Side-chain replacements in a minibinder against an Lsr2 family protein

The surface covered by the binder lay on an Lsr2 family protein from Parenemella sanctibonifatiensis. It spanned a helical face and the neighbouring strands, both rich in aromatic and aliphatic side chains, and took in loops bearing acidic residues. The binder, a 69-residue minibinder, met this surface with its first and third helices.

Target sequence: MAQRMHIILEDDIDGSKASHTIQFSVDGTAYEIDLNDSNEVKFREAMAQWIGHARKLPAGAAPTTKRSKRSRQTIGTPDTVVRAWAQSNGIEVSERGRVSREVRERYEAAH

Starting binder sequence: PSSAESMRLLRRFFRKMKRALESEGGVDLDELEREYEEIAKKLDDAFRFILQVIYTAFRKALRRKLASS

Structure prediction before any mutation:
Amino acid sequence: MAQRMHIILEDDIDGSKASHTIQFSVDGTAYEIDLNDSNEVKFREAMAQWIGHARKLPAGAAPTTKRSKRSRQTIGTPDTVVRAWAQSNGIEVSERGRVSREVRERYEAAH
Amino acid sequence: PSSAESMRLLRRFFRKMKRALESEGGVDLDELEREYEEIAKKLDDAFRFILQVIYTAFRKALRRKLASS
């Protein structure tokens, strides 16, 4: 029987086509779930509310974006825009070179 | 129910799921399902969806464990 590769992720909640695999831990137990775009967004939004009720962990081990070095969203805002905002808000920035990660994170938190 | 009470209910249920995954013995899925449903009734929509996702992931992990033993 000729076999065509049909690797389709199915959303574990509703059985639709999934596009995300999410790994997480609860009380030291690792889990994995496949979600479509809608359920992934819904899960992130619900997690944000959950986090608001929990004690925060120290920063530094896992930035708010899991891939802070390659976050497309941090790259999407030009340094000139971020620098101008920082200068307007009295935040110390260089007039030349790139904007520091700390300054960019402050910009994104405010926006 | 308050958000703190919701967190306590979820944490207790999560520990029960953890014990089920760690147990060498059989898991009473009917009892777990009943507890899941009772807790889900008490939660707001956001916490309920989180419970649904985690319970679904638990069922997937349990199925994988049983298939390997």

All structures and effects described here were computed by modelling and comparing interfaces, and none was measured. Each mutant was made from the current lead, meaning the best design up to that point, and was judged against it.

The first replacement, Q52→L, altered a glutamine in binder helix 3 that rested on target I13. Predicted binding by this mutant resembled that of the starting design, which remained the lead. The leucine also lay against I13, suggesting that this contact gained little from a fully nonpolar side chain.

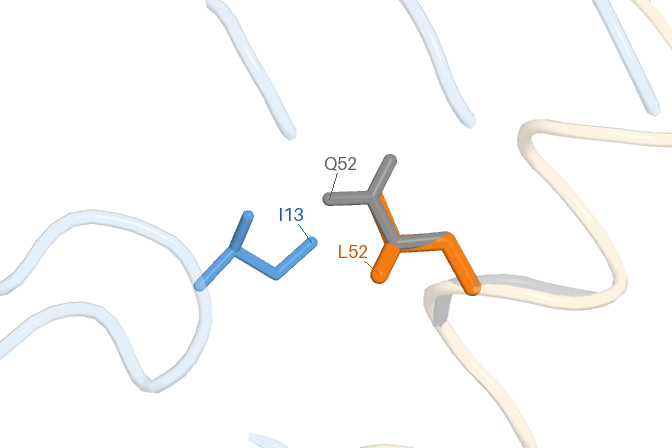
Q52→L beside target I13, with the old side chain in gray, the new one in orange and the target in blue. Throughout, dashed lines are the polar contacts of just the one model drawn; the text counts only contacts that most of the models share.

K18→R exchanged a helix 1 lysine that was hydrogen-bonded to the backbone of target D27. Modelled binding was essentially unchanged, and the replacement was not kept. Arginine made the same backbone bond, as might be expected of another long, positively charged donor.

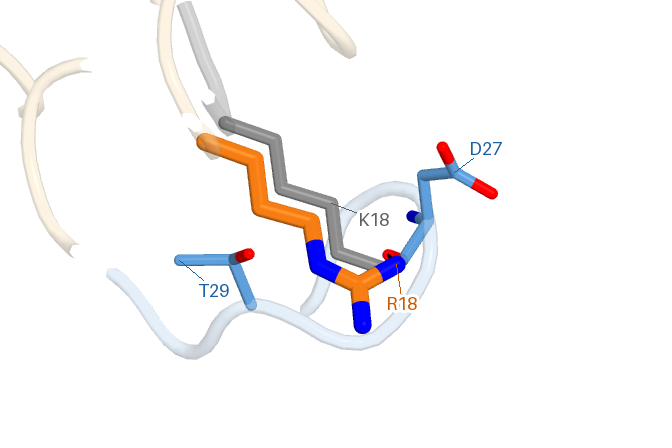
K18→R with target D27 and T29.

A46→E placed an acid in binder helix 3, where the alanine only grazed the target's A46 and Q49. Following this replacement, the binder was predicted to bind about as strongly as before, and the lead stood. Glutamate likewise made only marginal contact, while binder L10 lost its contact with target W50.

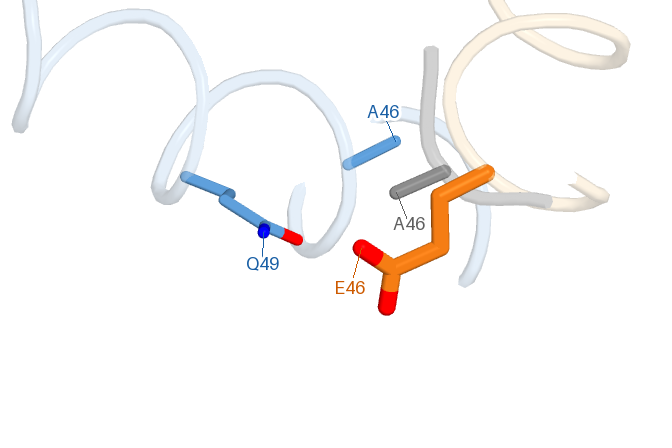
Binder A46→E with target A46 and Q49.

F14→V removed a helix 1 aromatic ring that lay against target V26 and W50. Computed binding by the mutant was comparable to that of the current lead, so phenylalanine stayed. Valine reached only V26, but binder K18, I50 and I54 gained packing against target D27, F43 and W50, respectively, which may have offset the loss.

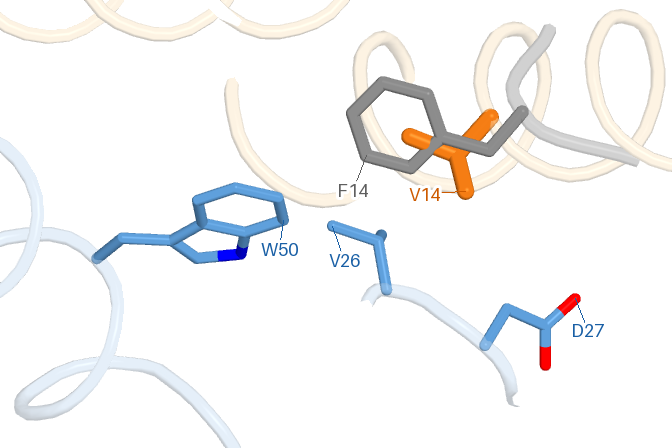
F14→V with target V26, D27 and W50.

K18→N put a shorter, neutral side chain in place of the lysine bonded to the backbone of target D27. Binding appeared unchanged in the prediction, and lysine was retained. Asparagine hydrogen-bonded to target T29, Y31 and the backbone of V26 and packed against T29, while binder F58 settled onto Y31. One polar arrangement seemed to have been traded for another of similar worth.

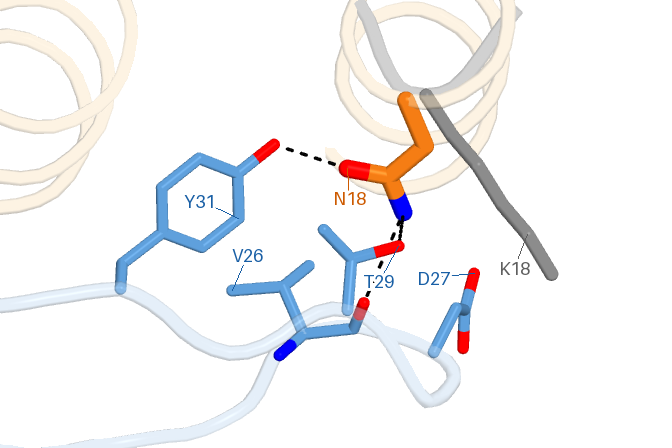
K18→N with target V26, D27, T29 and Y31.

I50→L moved the branch point of a helix 3 side chain seated against target A46, M47 and W50. Following this replacement, the binder was predicted to bind far more strongly, and the mutant became the current lead. Leucine kept those partners and added target F43; elsewhere, binder R11 met target W50 and binder F47 met target Q49. Branching farther from the backbone probably suited this hydrophobic site better, and leucine is also generally more at home in a helix.

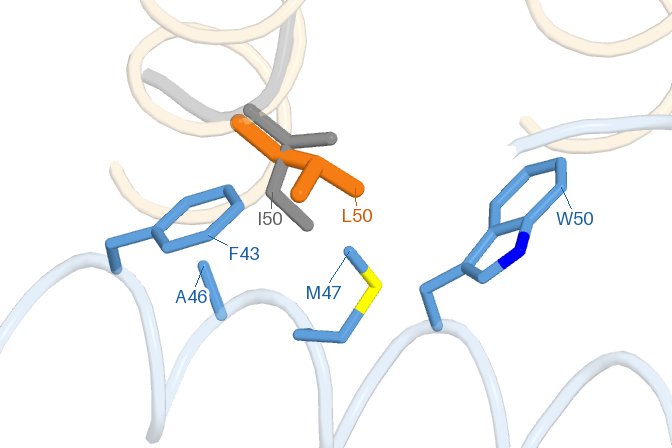
I50→L with target F43, A46, M47 and W50.

A46→E was then repeated in the lead carrying L50, whose alanine still only brushed target A46 and Q49. Predicted binding by the mutant roughly matched that of the current lead, and it was set aside. This time glutamate packed against both residues and binder F58 met target Y31, but binder F47 lost target H53. The gains and the loss may have cancelled.

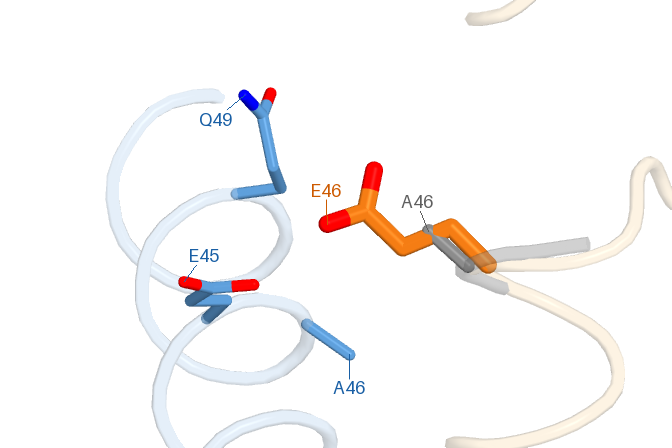
Binder A46→E with target E45, A46 and Q49.

L50→V shortened the leucine lying among target F43, A46, M47 and W50. Modelled binding was reduced, and leucine was kept. Valine touched the same residues, but despite some new packing elsewhere, binder M7 lost target H53 and A54, and binder R11 lost W50. Valine, like isoleucine, branches next to the backbone, so both results pointed to a preference for the shape of leucine.

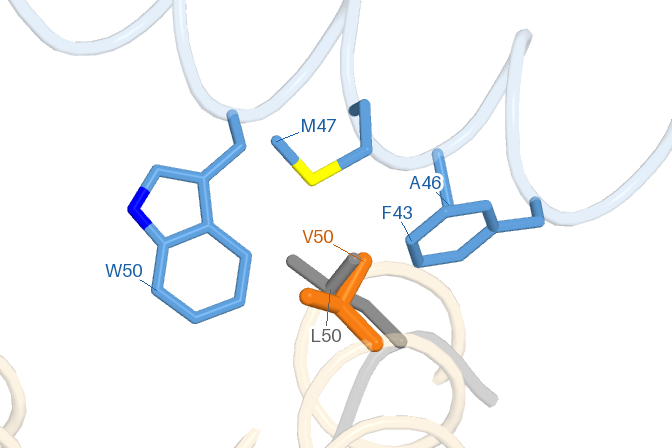
L50→V with target F43, A46, M47 and W50.

F14→H substituted a polar ring for the phenylalanine on target V26 and W50. The resulting binder was expected to bind more weakly and was not adopted. Histidine kept V26 and both packed against and hydrogen-bonded to target Y31, but gave up W50. Binder R11, F47 and A57 also lost contacts, although F49 and V53 gained others. Since valine had been tolerated in the starting design, nonpolar character may have mattered more here than a ring.

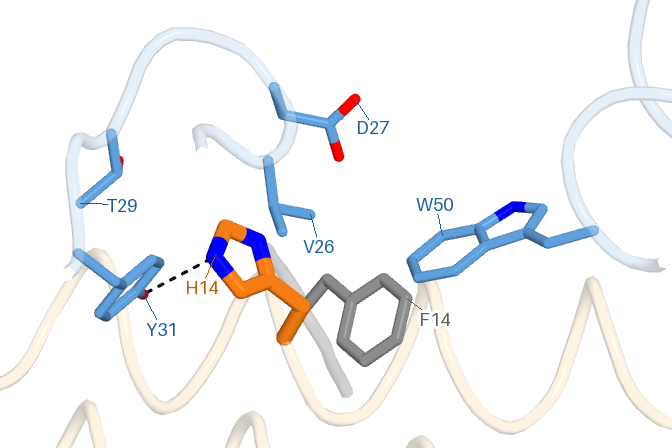
F14→H with target V26, D27, T29, Y31 and W50.

L21→F enlarged a helix 1 residue that leaned on target Y31. Computed binding by this mutant trailed that of the current lead, which was retained. Phenylalanine lay against target T29 instead, while binder F58 and A61 took up contact with Y31. The larger ring perhaps could not occupy the leucine's place beside the tyrosine.

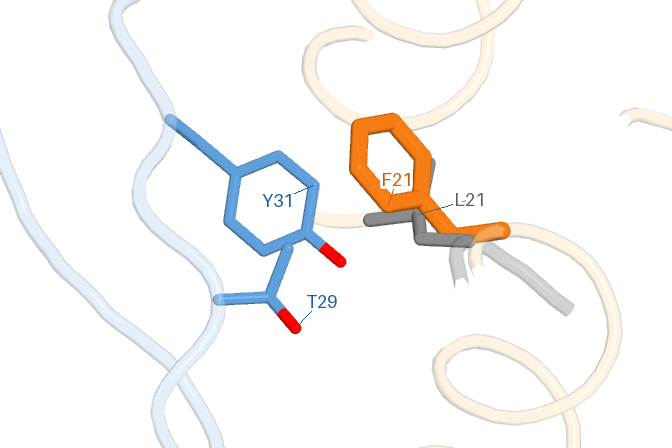
L21→F with target T29 and Y31.

L10→M changed a helix 1 leucine in contact with target W50. Predicted binding improved, and this mutant, carrying both M10 and L50, became the current lead. Methionine had the same partner, so the contacts alone did not explain the gain. Its flexible, sulfur-containing chain may have fitted the indole ring more closely.

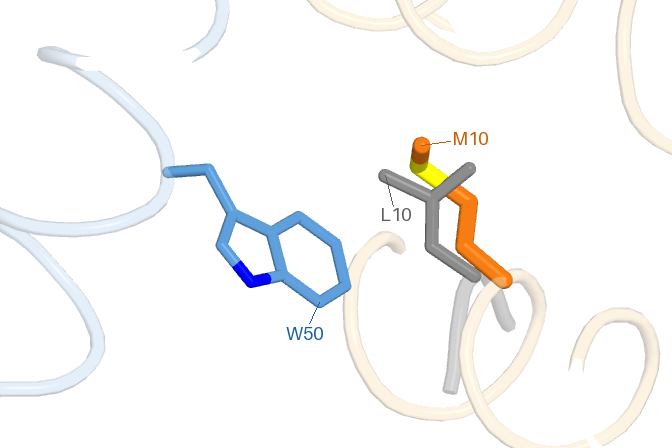
L10→M with target W50.

M7→L altered the methionine one helical turn away, which stretched across target W50, H53 and A54. Following this replacement, the binder was predicted to bind more weakly, so methionine stayed. Leucine kept W50 and H53 but missed A54, and binder S3 lost both its hydrogen bond and its packing with H53. A long nonpolar chain seemed necessary to span this patch.

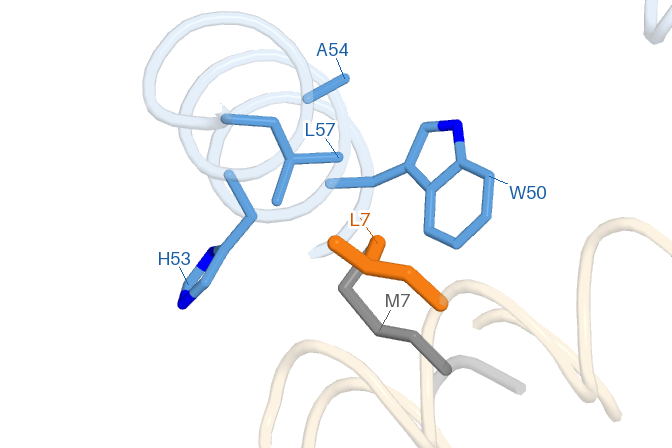
M7→L with target W50, H53, A54 and L57.

F58→A removed a helix 3 ring that made only glancing contact with target Y31. Modelled binding by the mutant fell short of that of the current lead, and it was discarded. Alanine did pack against Y31, so the interface contacts offered no explanation. The phenylalanine may have helped to support the binder's own fold.

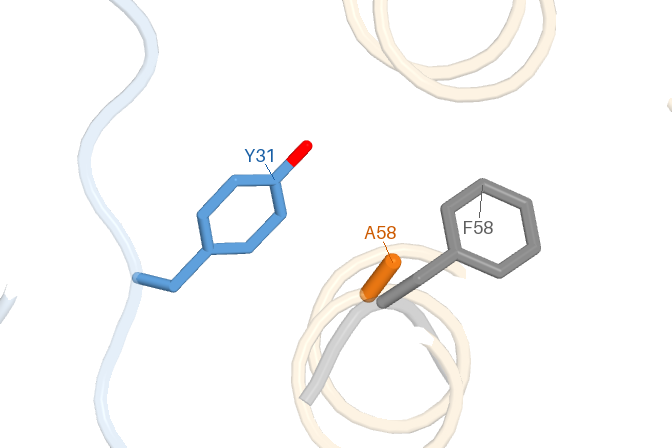
F58→A with target Y31.

L9→M changed a helix 1 residue with no consistent partner on the target. Computed binding stayed about the same, and the lead was unaltered. Methionine found no stable contact either, consistent with a conservative change outside the interface.

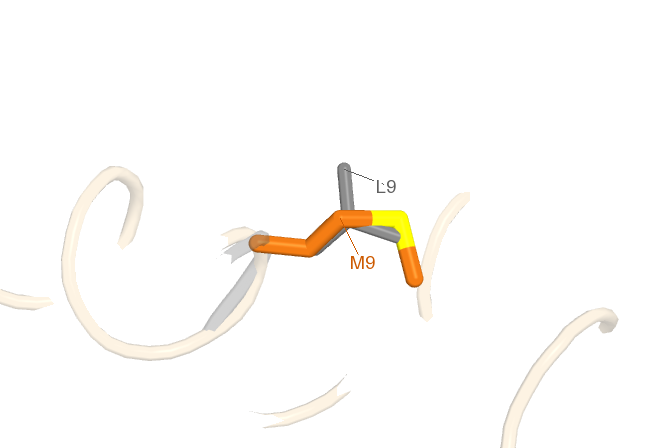
L9→M, with no target residue near enough to be drawn.

F47→V reduced a helix 3 side chain that covered target Q49, W50 and H53. With this replacement, the binder was predicted to bind far more weakly, and phenylalanine was retained. Valine touched only W50, and binder R11 lost its own contact with that tryptophan. The broad ring probably bridged this part of the target's helical face in a way that a small, branched side chain could not.

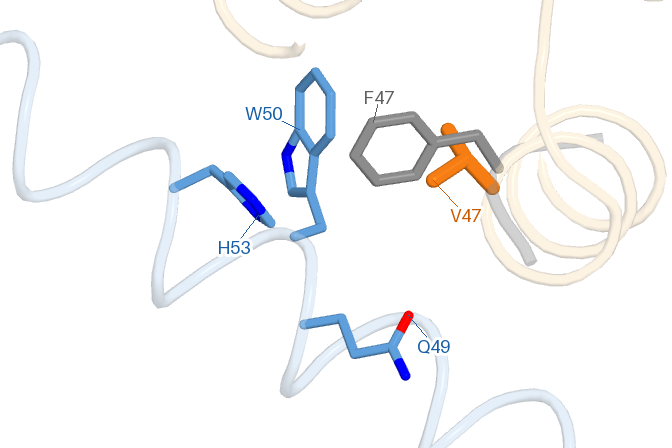
F47→V with target Q49, W50 and H53.

M7→R introduced a charge where methionine lay over target W50, H53 and A54. Predicted binding by the mutant lagged behind that of the current lead, and it was not carried forward. Arginine retained only W50, and binder S3 no longer packed against H53. Taken with the leucine mutant, this suggested that the position needed both reach and nonpolar character.

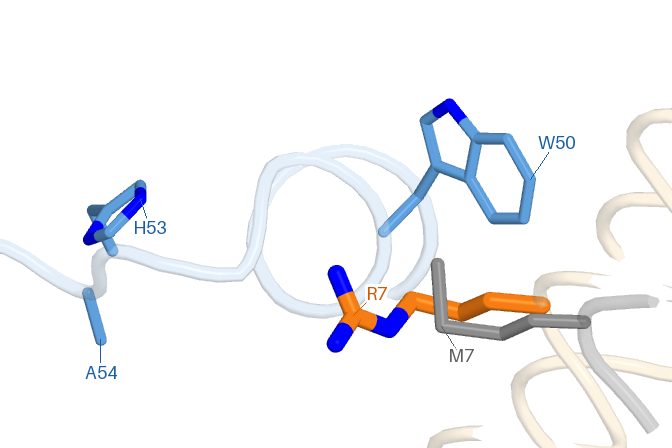
M7→R with target W50, H53 and A54.

The best design overall therefore carried I50→L and L10→M. Its predicted binding was far better than that of the starting design, and its interface was modelled with confidence.

Final binder sequence: PSSAESMRLMRRFFRKMKRALESEGGVDLDELEREYEEIAKKLDDAFRFLLQVIYTAFRKALRRKLASS

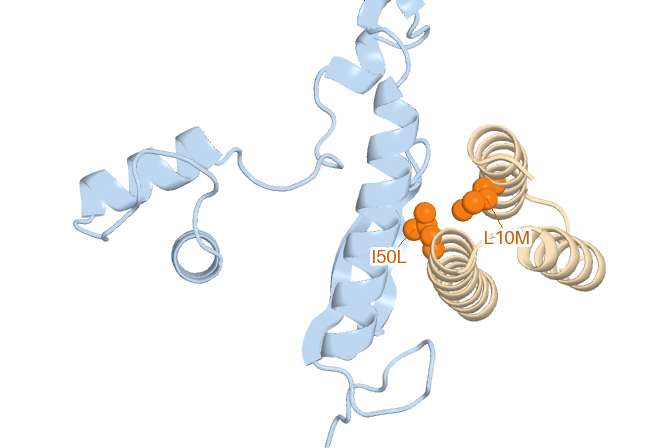
The whole final complex, with the target in pale blue, the binder in pale orange and the changed binder side chains, M10 and L50, as orange spheres.

Taken together, the predictions favored close nonpolar packing around target W50 and its helical neighbours. On binder helix 3, this meant leucine at position 50, reaching target F43, A46, M47 and W50, and a broad phenylalanine ring at 47, across Q49, W50 and H53. On helix 1, it meant flexible methionines at 7 and 10, a nonpolar residue at 14 against target V26, and leucine at 21 against target Y31. Binder F58 was also preferred to alanine, despite its slight contact. Binder F49, V53, I54, T56 and A57 extended the packing, while K60 formed salt bridges with target D12 and D34, and R64 with target E32, although none of these positions was varied.

The replacements tried at binder positions 9, 18, 46 and 52 made little computed difference, even where they added hydrogen bonds or packing. The predictions weighed against side chains branched next to the backbone at 50, a shorter or charged residue at 7, a polar ring at 14, a bulky ring at 21 and, most heavily, the loss of the aromatic ring at 47.